The target was an Immunity protein 40 domain-containing protein from Pseudomonadota.

Target sequence: MSDLDLLPKYLADKSISEQEIVLPTAEAIEAIDILESQGYLVLGWEGWVKSSNGVIGHQNAPQGTISLEGLSVASAAQLCRETIQKEAAQWLTSNQGSKDELHICITV

Starting nanobody, numbered sequentially along the chain: EVKLVESGGGLVQPGGSLRLSCAASGSISSFDIMGWYRQTPGKQRDLVADILSSGVADYGDSVKGRFTISRDNTKNTVYLQMNSLKPEDTAVYYCYGFDIHRGSYWGQGTQVTVSS

A model of the two together, with the target as the first chain:
Amino acid sequence: MSDLDLLPKYLADKSISEQEIVLPTAEAIEAIDILESQGYLVLGWEGWVKSSNGVIGHQNAPQGTISLEGLSVASAAQLCRETIQKEAAQWLTSNQGSKDELHICITV
Amino acid sequence: EVKLVESGGGLVQPGGSLRLSCAASGSISSFDIMGWYRQTPGKQRDLVADILSSGVADYGDSVKGRFTISRDNTKNTVYLQMNSLKPEDTAVYYCYGFDIHRGSYWGQGTQVTVSS
């Protein structure tokens, strides 16, 4: 059973991974809202960059968080939303004109 | 090295107030989350309140409406105003800091005792 099973199909189908929740920024925020509403602790996030060639890498991607185990469900979700928004904005500014696509991998 | 130093604990009568402070020093210039947990003997630490650097706060159910958390990011300090204190608030209160890259840091704790 994958973490994608925790999401409604319309959102899960947008993941670029068949096993993990890996979504564009806006969809990742929506996924976090849904997971929080269901009482799931979001354990963290990391950036994945899909290049124009289709190659997926982490080298130019936002670092994300370490494990959020031990935080409340609400605090972990809010921290993730705020740091994702900040890091995605910084990434877009640094990568203007690039055809690379930032995705957010969410661990539950 | 990172240190979290609590102050402001003590003995107070039911219905009284206390204000806890916690200053962070060392290699972490700003925590993503600062807050307070409390522990009574034989129990796990429970969230009292925490607050993100953005100012968004979360509270444990038993303290909502009585306690207020705030922080001063320029001083790397978190505060807990505790009003309408009850005997069940008696516990060791631990300052807590979380950095998204380095993890959790804890103070040594300060005793709060609410007793007539």

All structures and changes in binding described here were computed, and none was measured.

The first candidate carried I100L in the nanobody's CDR3, and predicted binding was essentially unchanged. Leucine kept isoleucine's packing against target T65 and its backbone hydrogen bond with target I66, but lost contact with target L79, apparently at little cost. The starting design was retained.

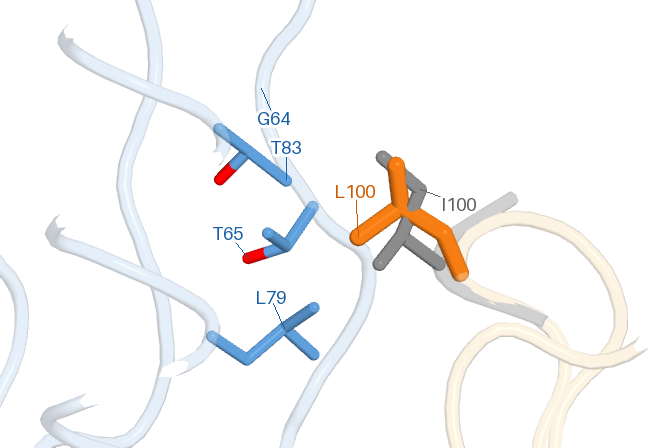
I100L near target G64, T65, L79 and T83, with the old side chain in gray, the new one in orange and target residues in blue. Each close-up shows one of several predicted models, with close polar atoms joined by dashes; the description keeps to bonds found in a majority of the models.

With I33T in CDR1, predicted binding was weaker. Isoleucine had rested against target L71 and L79, whereas threonine only grazed L79. The smaller, more polar side chain probably covered these leucines poorly, and I33 was kept.

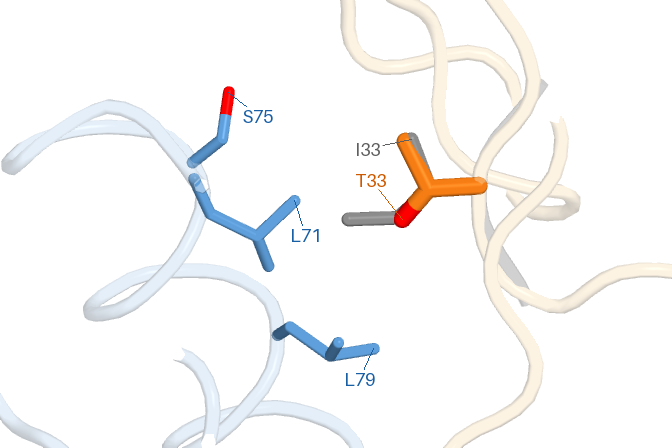
I33T with target L71, S75 and L79.

The next candidate combined D50F, S54V and V56P in CDR2 and was predicted to weaken binding greatly. Nanobody D50 and S54 had formed hydrogen bonds with target S75 and E82, respectively, and V56 had lain against target Q78. Neither phenylalanine nor valine can make such side-chain bonds, and proline restricts the backbone. The complex could not be modelled reliably, however, so the cause remained uncertain. All three substitutions were discarded.

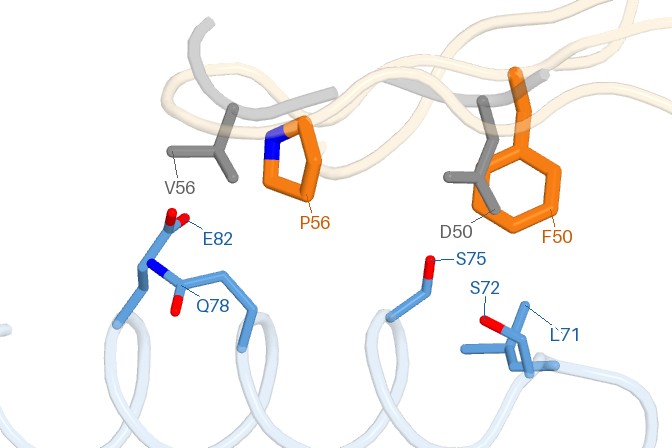
D50F and V56P with target L71, S72, S75, Q78 and E82.

Y96F, in CDR3, gave stronger predicted binding. Both rings packed against target L71, so the contacts alone did not explain the gain. Removing the hydroxyl may have suited the nonpolar surroundings of that leucine. This candidate became the best design so far.

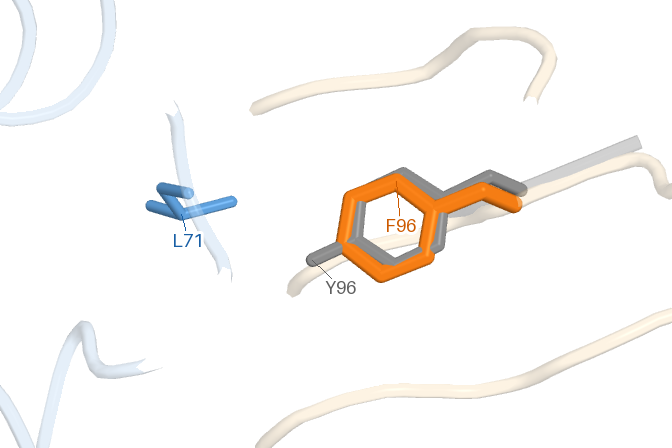
Y96F beside target L71.

When L52I, S54I and F96L were added together, predicted binding was much weaker. Nanobody residue 52 still met target Q78 but no longer L79, residue 54 exchanged its hydrogen bond with target E82 for packing, and L96 hardly reached target L71. Nanobody V56 also left target Q78, although D50 gained a hydrogen bond to target S72. The losses could not be ranked, and the candidate was dropped.

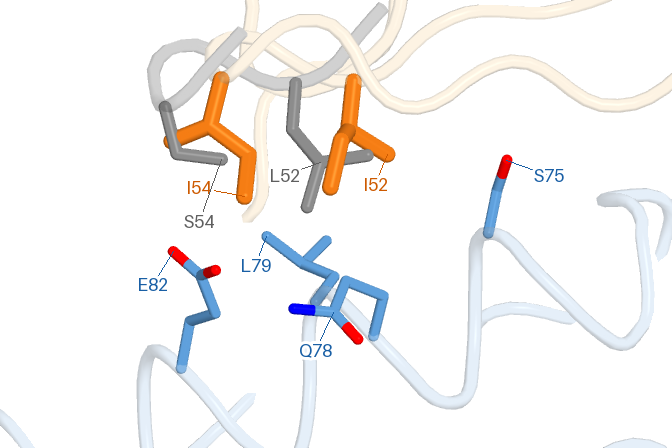
L52I and S54I with target S75, Q78, L79 and E82.

S54L alone was predicted to weaken binding. Leucine lay against target E82, where serine had made a hydrogen bond. A hydrocarbon side chain was probably a poor partner for the carboxylate, consistent with the earlier candidates containing valine or isoleucine here. S54 stayed.

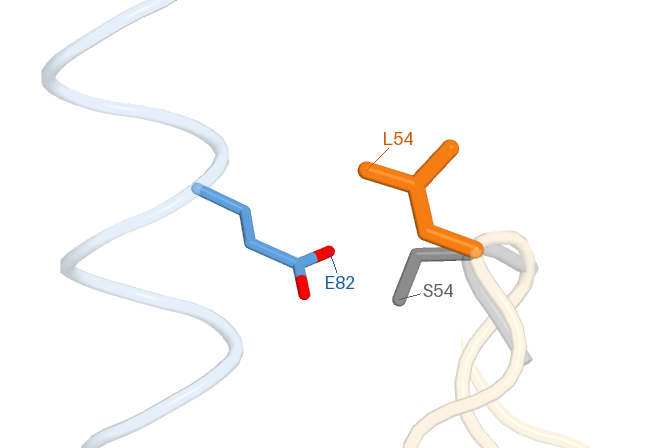
S54L beside target E82.

Predicted binding was stronger with D58F in CDR2. Aspartate had formed a hydrogen bond with target S72, while phenylalanine spread across A74, S75 and Q78 on the adjoining target helix. Covering this surface appeared to be worth more than the lost polar contact. F58 joined F96 in the best design so far.

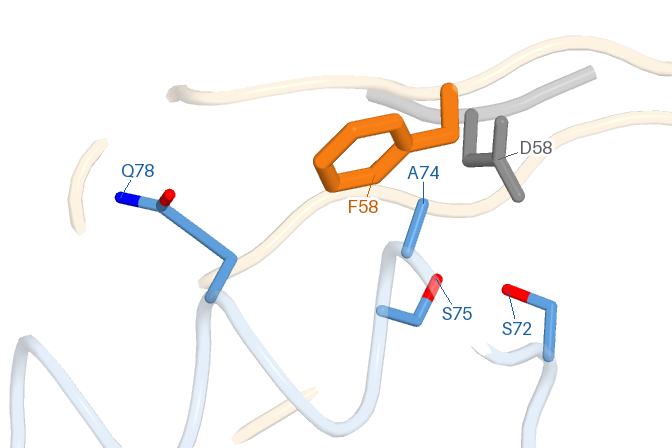
D58F with target S72, A74, S75 and Q78.

D99E, in CDR3, made no appreciable difference to predicted binding and was not adopted. Aspartate had only brushed target I66, and the longer glutamate found no consistent partner, suggesting that this side chain contributed little to the interface.

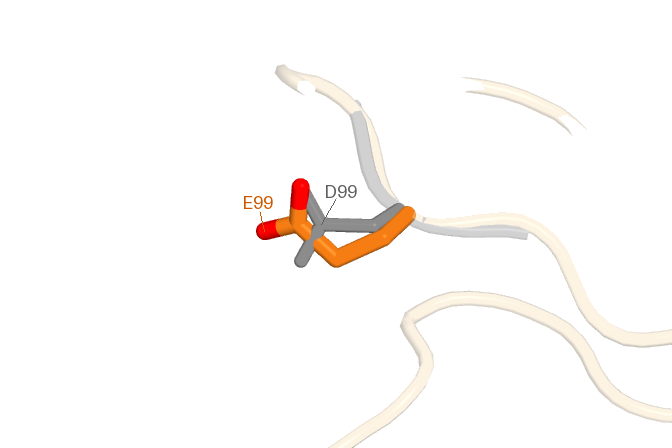
D99E, with no target residue close enough to be drawn.

A candidate bearing L52M, F58I and I100R was predicted to strengthen binding. Nanobody M52 kept the contact with target Q78 and exchanged L79 for S75 and E82, while I58 touched the same three target residues as phenylalanine had. R100 preserved the packing on target T65 and the backbone bond with I66, left L79, reached T83 and formed a salt bridge with E87, despite the nearby positive charge of target K86. Both the salt bridge and methionine's flexible reach may have helped, but neither was tested alone. All three substitutions entered the best design so far.

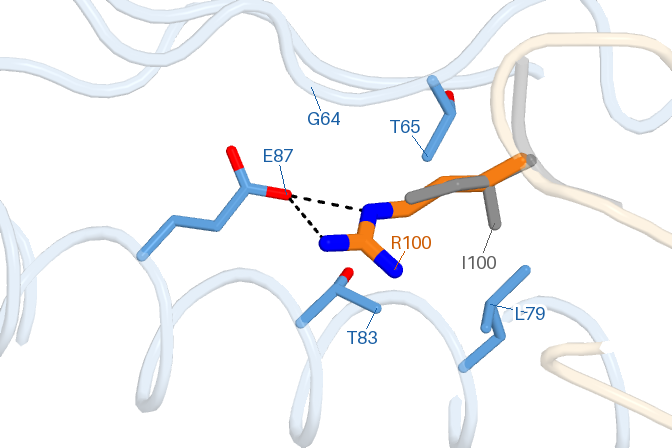
I100R with target G64, T65, L79, T83 and E87.

Combining I58V, R100E and G103Y left predicted binding far weaker. The shorter V58 retained target A74 and Q78 but lost S75. Nanobody E100 kept none of arginine's contacts, possibly because target E87 repelled it, and Y103 made no lasting contact where glycine had skimmed target I66. Nanobody I33 and F98 both lost target L79, while R102 gained a hydrogen bond to the backbone of target I66 and packed against S67. CDR3 seemed to have shifted, though no single substitution could be blamed, and none was kept.

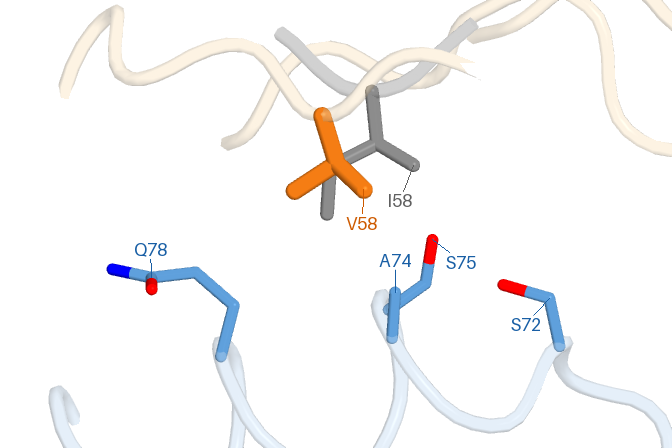
I58V with target S72, A74, S75 and Q78.

For D50E, predicted binding was weaker. Glutamate preserved the hydrogen bond to target S75, but nanobody I58 lost its contact with target Q78. The extra methylene may have disturbed the fit of CDR2 against the helix, and D50 was retained.

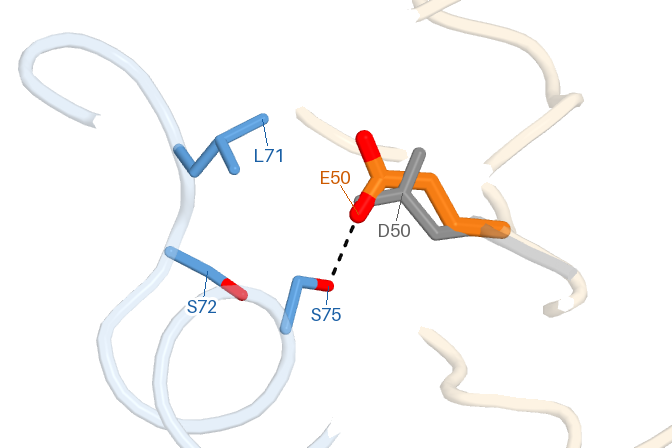
D50E with target L71, S72 and S75.

G103E, in CDR3, was predicted to weaken binding sharply and was set aside. Glycine had made only a glancing contact with target I66, and glutamate made no persistent one. The larger changes lay elsewhere: nanobody R100 lost target T65 and its backbone bond with I66, and nanobody I33 lost target L79, while R102 moved against I66. Glycine probably permitted a loop shape that larger residues disrupted, which would also fit the candidate containing G103Y.

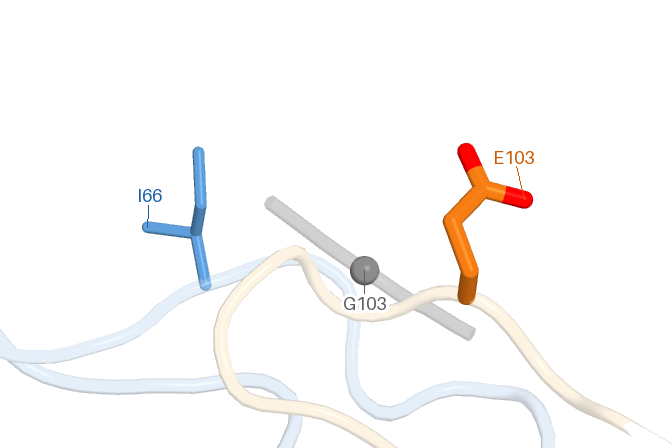
G103E near target I66.

Predicted binding stayed about level with R102F in CDR3. Both side chains made only marginal contact with target I66. Nanobody R100 gained a hydrogen bond to the backbone of target G64, packed against E87 and was no longer close to K86, but these changes brought no clear benefit. R102 remained.

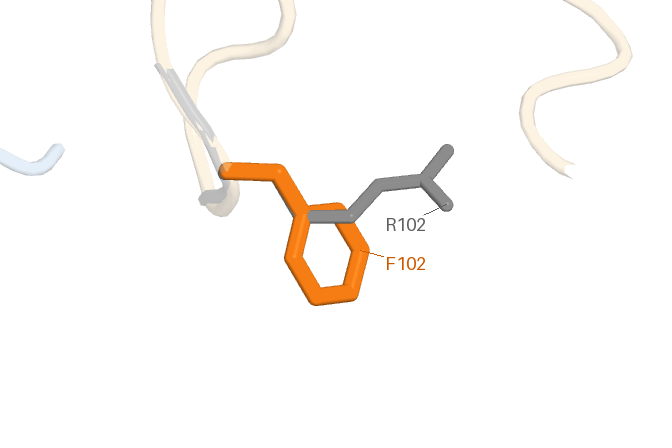
R102F, with no target residue near enough to be shown.

D50T produced much weaker predicted binding and was not kept. Threonine still formed a hydrogen bond with target S75, and nanobody I58 again lost target Q78. The contacts did not explain why this was costlier than D50E. Together, the two candidates suggested that aspartate's length and charge both mattered, beyond the mere presence of the bond.

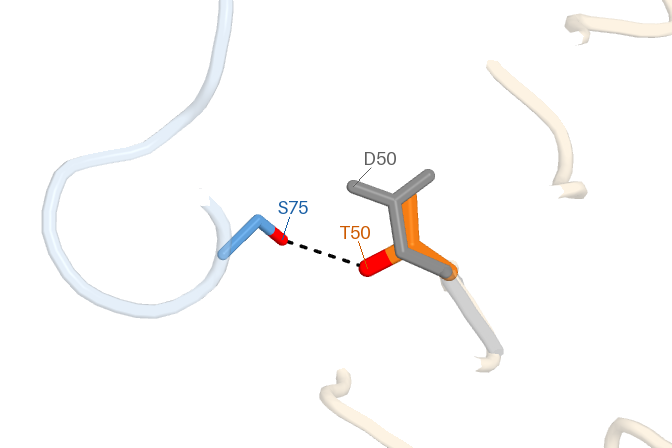
D50T beside target S75.

With I58N, F96L and R100Y together, predicted binding was far weaker. Nanobody N58 replaced packing on three helix residues with a hydrogen bond to target S75, and L96 scarcely met target L71. Y100 packed against target G64, T65, L79 and T83 and kept the backbone bond with I66, but a hydrogen bond to E87 replaced the salt bridge. Framework Y37 gained a hydrogen bond to the backbone of target G70, whereas nanobody M52 and S54 lost target E82 and V56 lost target Q78. Poorer contact along CDR2 and at residue 96 may have outweighed the gains, and the candidate was discarded.

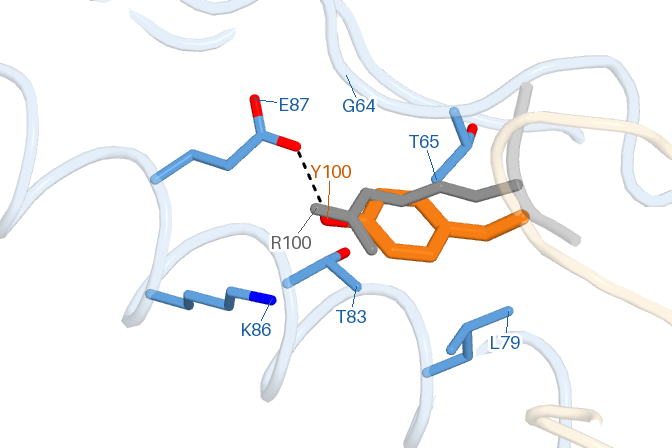
R100Y with target G64, T65, L79, T83, K86 and E87.

I33K was predicted to weaken binding substantially and was not adopted. Lysine touched target L71 and L79 just as isoleucine had, so the contacts did not account for the result. Placing a charge against two leucines was probably unfavorable, which agreed with the preference for a nonpolar residue suggested by I33T.

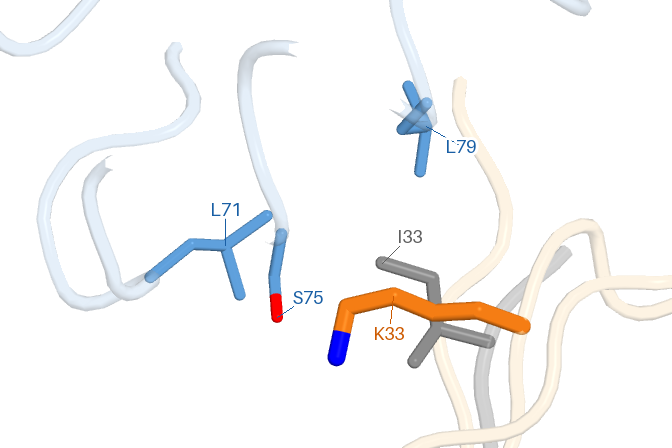
I33K with target L71, S75 and L79.

The best design overall carried L52M, D58I, Y96F and I100R. Its predicted binding was much stronger than that of the starting nanobody, and its interface was modelled with confidence.

Final sequence: EVKLVESGGGLVQPGGSLRLSCAASGSISSFDIMGWYRQTPGKQRDLVADIMSSGVAIYGDSVKGRFTISRDNTKNTVYLQMNSLKPEDTAVYYCFGFDRHRGSYWGQGTQVTVSS

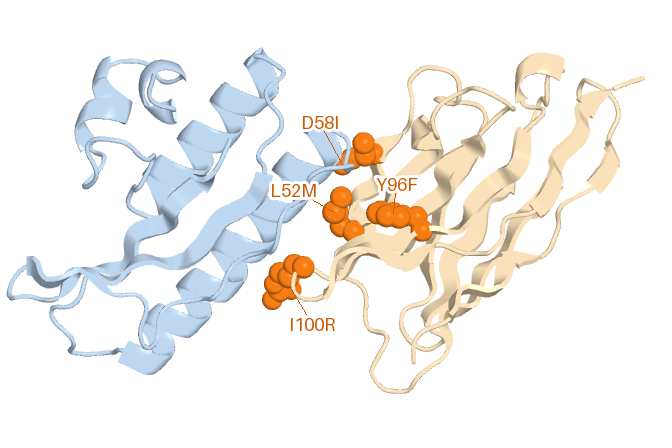
The final complex, with the target in pale blue, the nanobody in pale orange and side chains that differ from the start as orange spheres.

The predictions favored nonpolar cover for the target's hydrophobic patch, with nanobody I33 on L71 and L79, F96 on L71, and F98, which was never varied, on I66, L68 and L79. Along the target helix, they favored aspartate at nanobody position 50 for S75, serine at 54 for E82, and a sizeable hydrophobic residue at 58 across A74, S75 and Q78, with M52 and V56 packing alongside. In CDR3, they favored preserving the backbone bond from residue 100 to target I66 and keeping glycine at 103. Arginine at 100 paired with target E87, although its benefit, like that of M52, was seen only in combination. Nanobody positions 99 and 102 tolerated the substitutions tried. The predictions argued against polar or charged residues at 33, hydrophobic residues at 54, and replacing D50 or G103. Leucine at 96 and glutamate at 100 also looked unfavorable, but were tested only alongside other substitutions.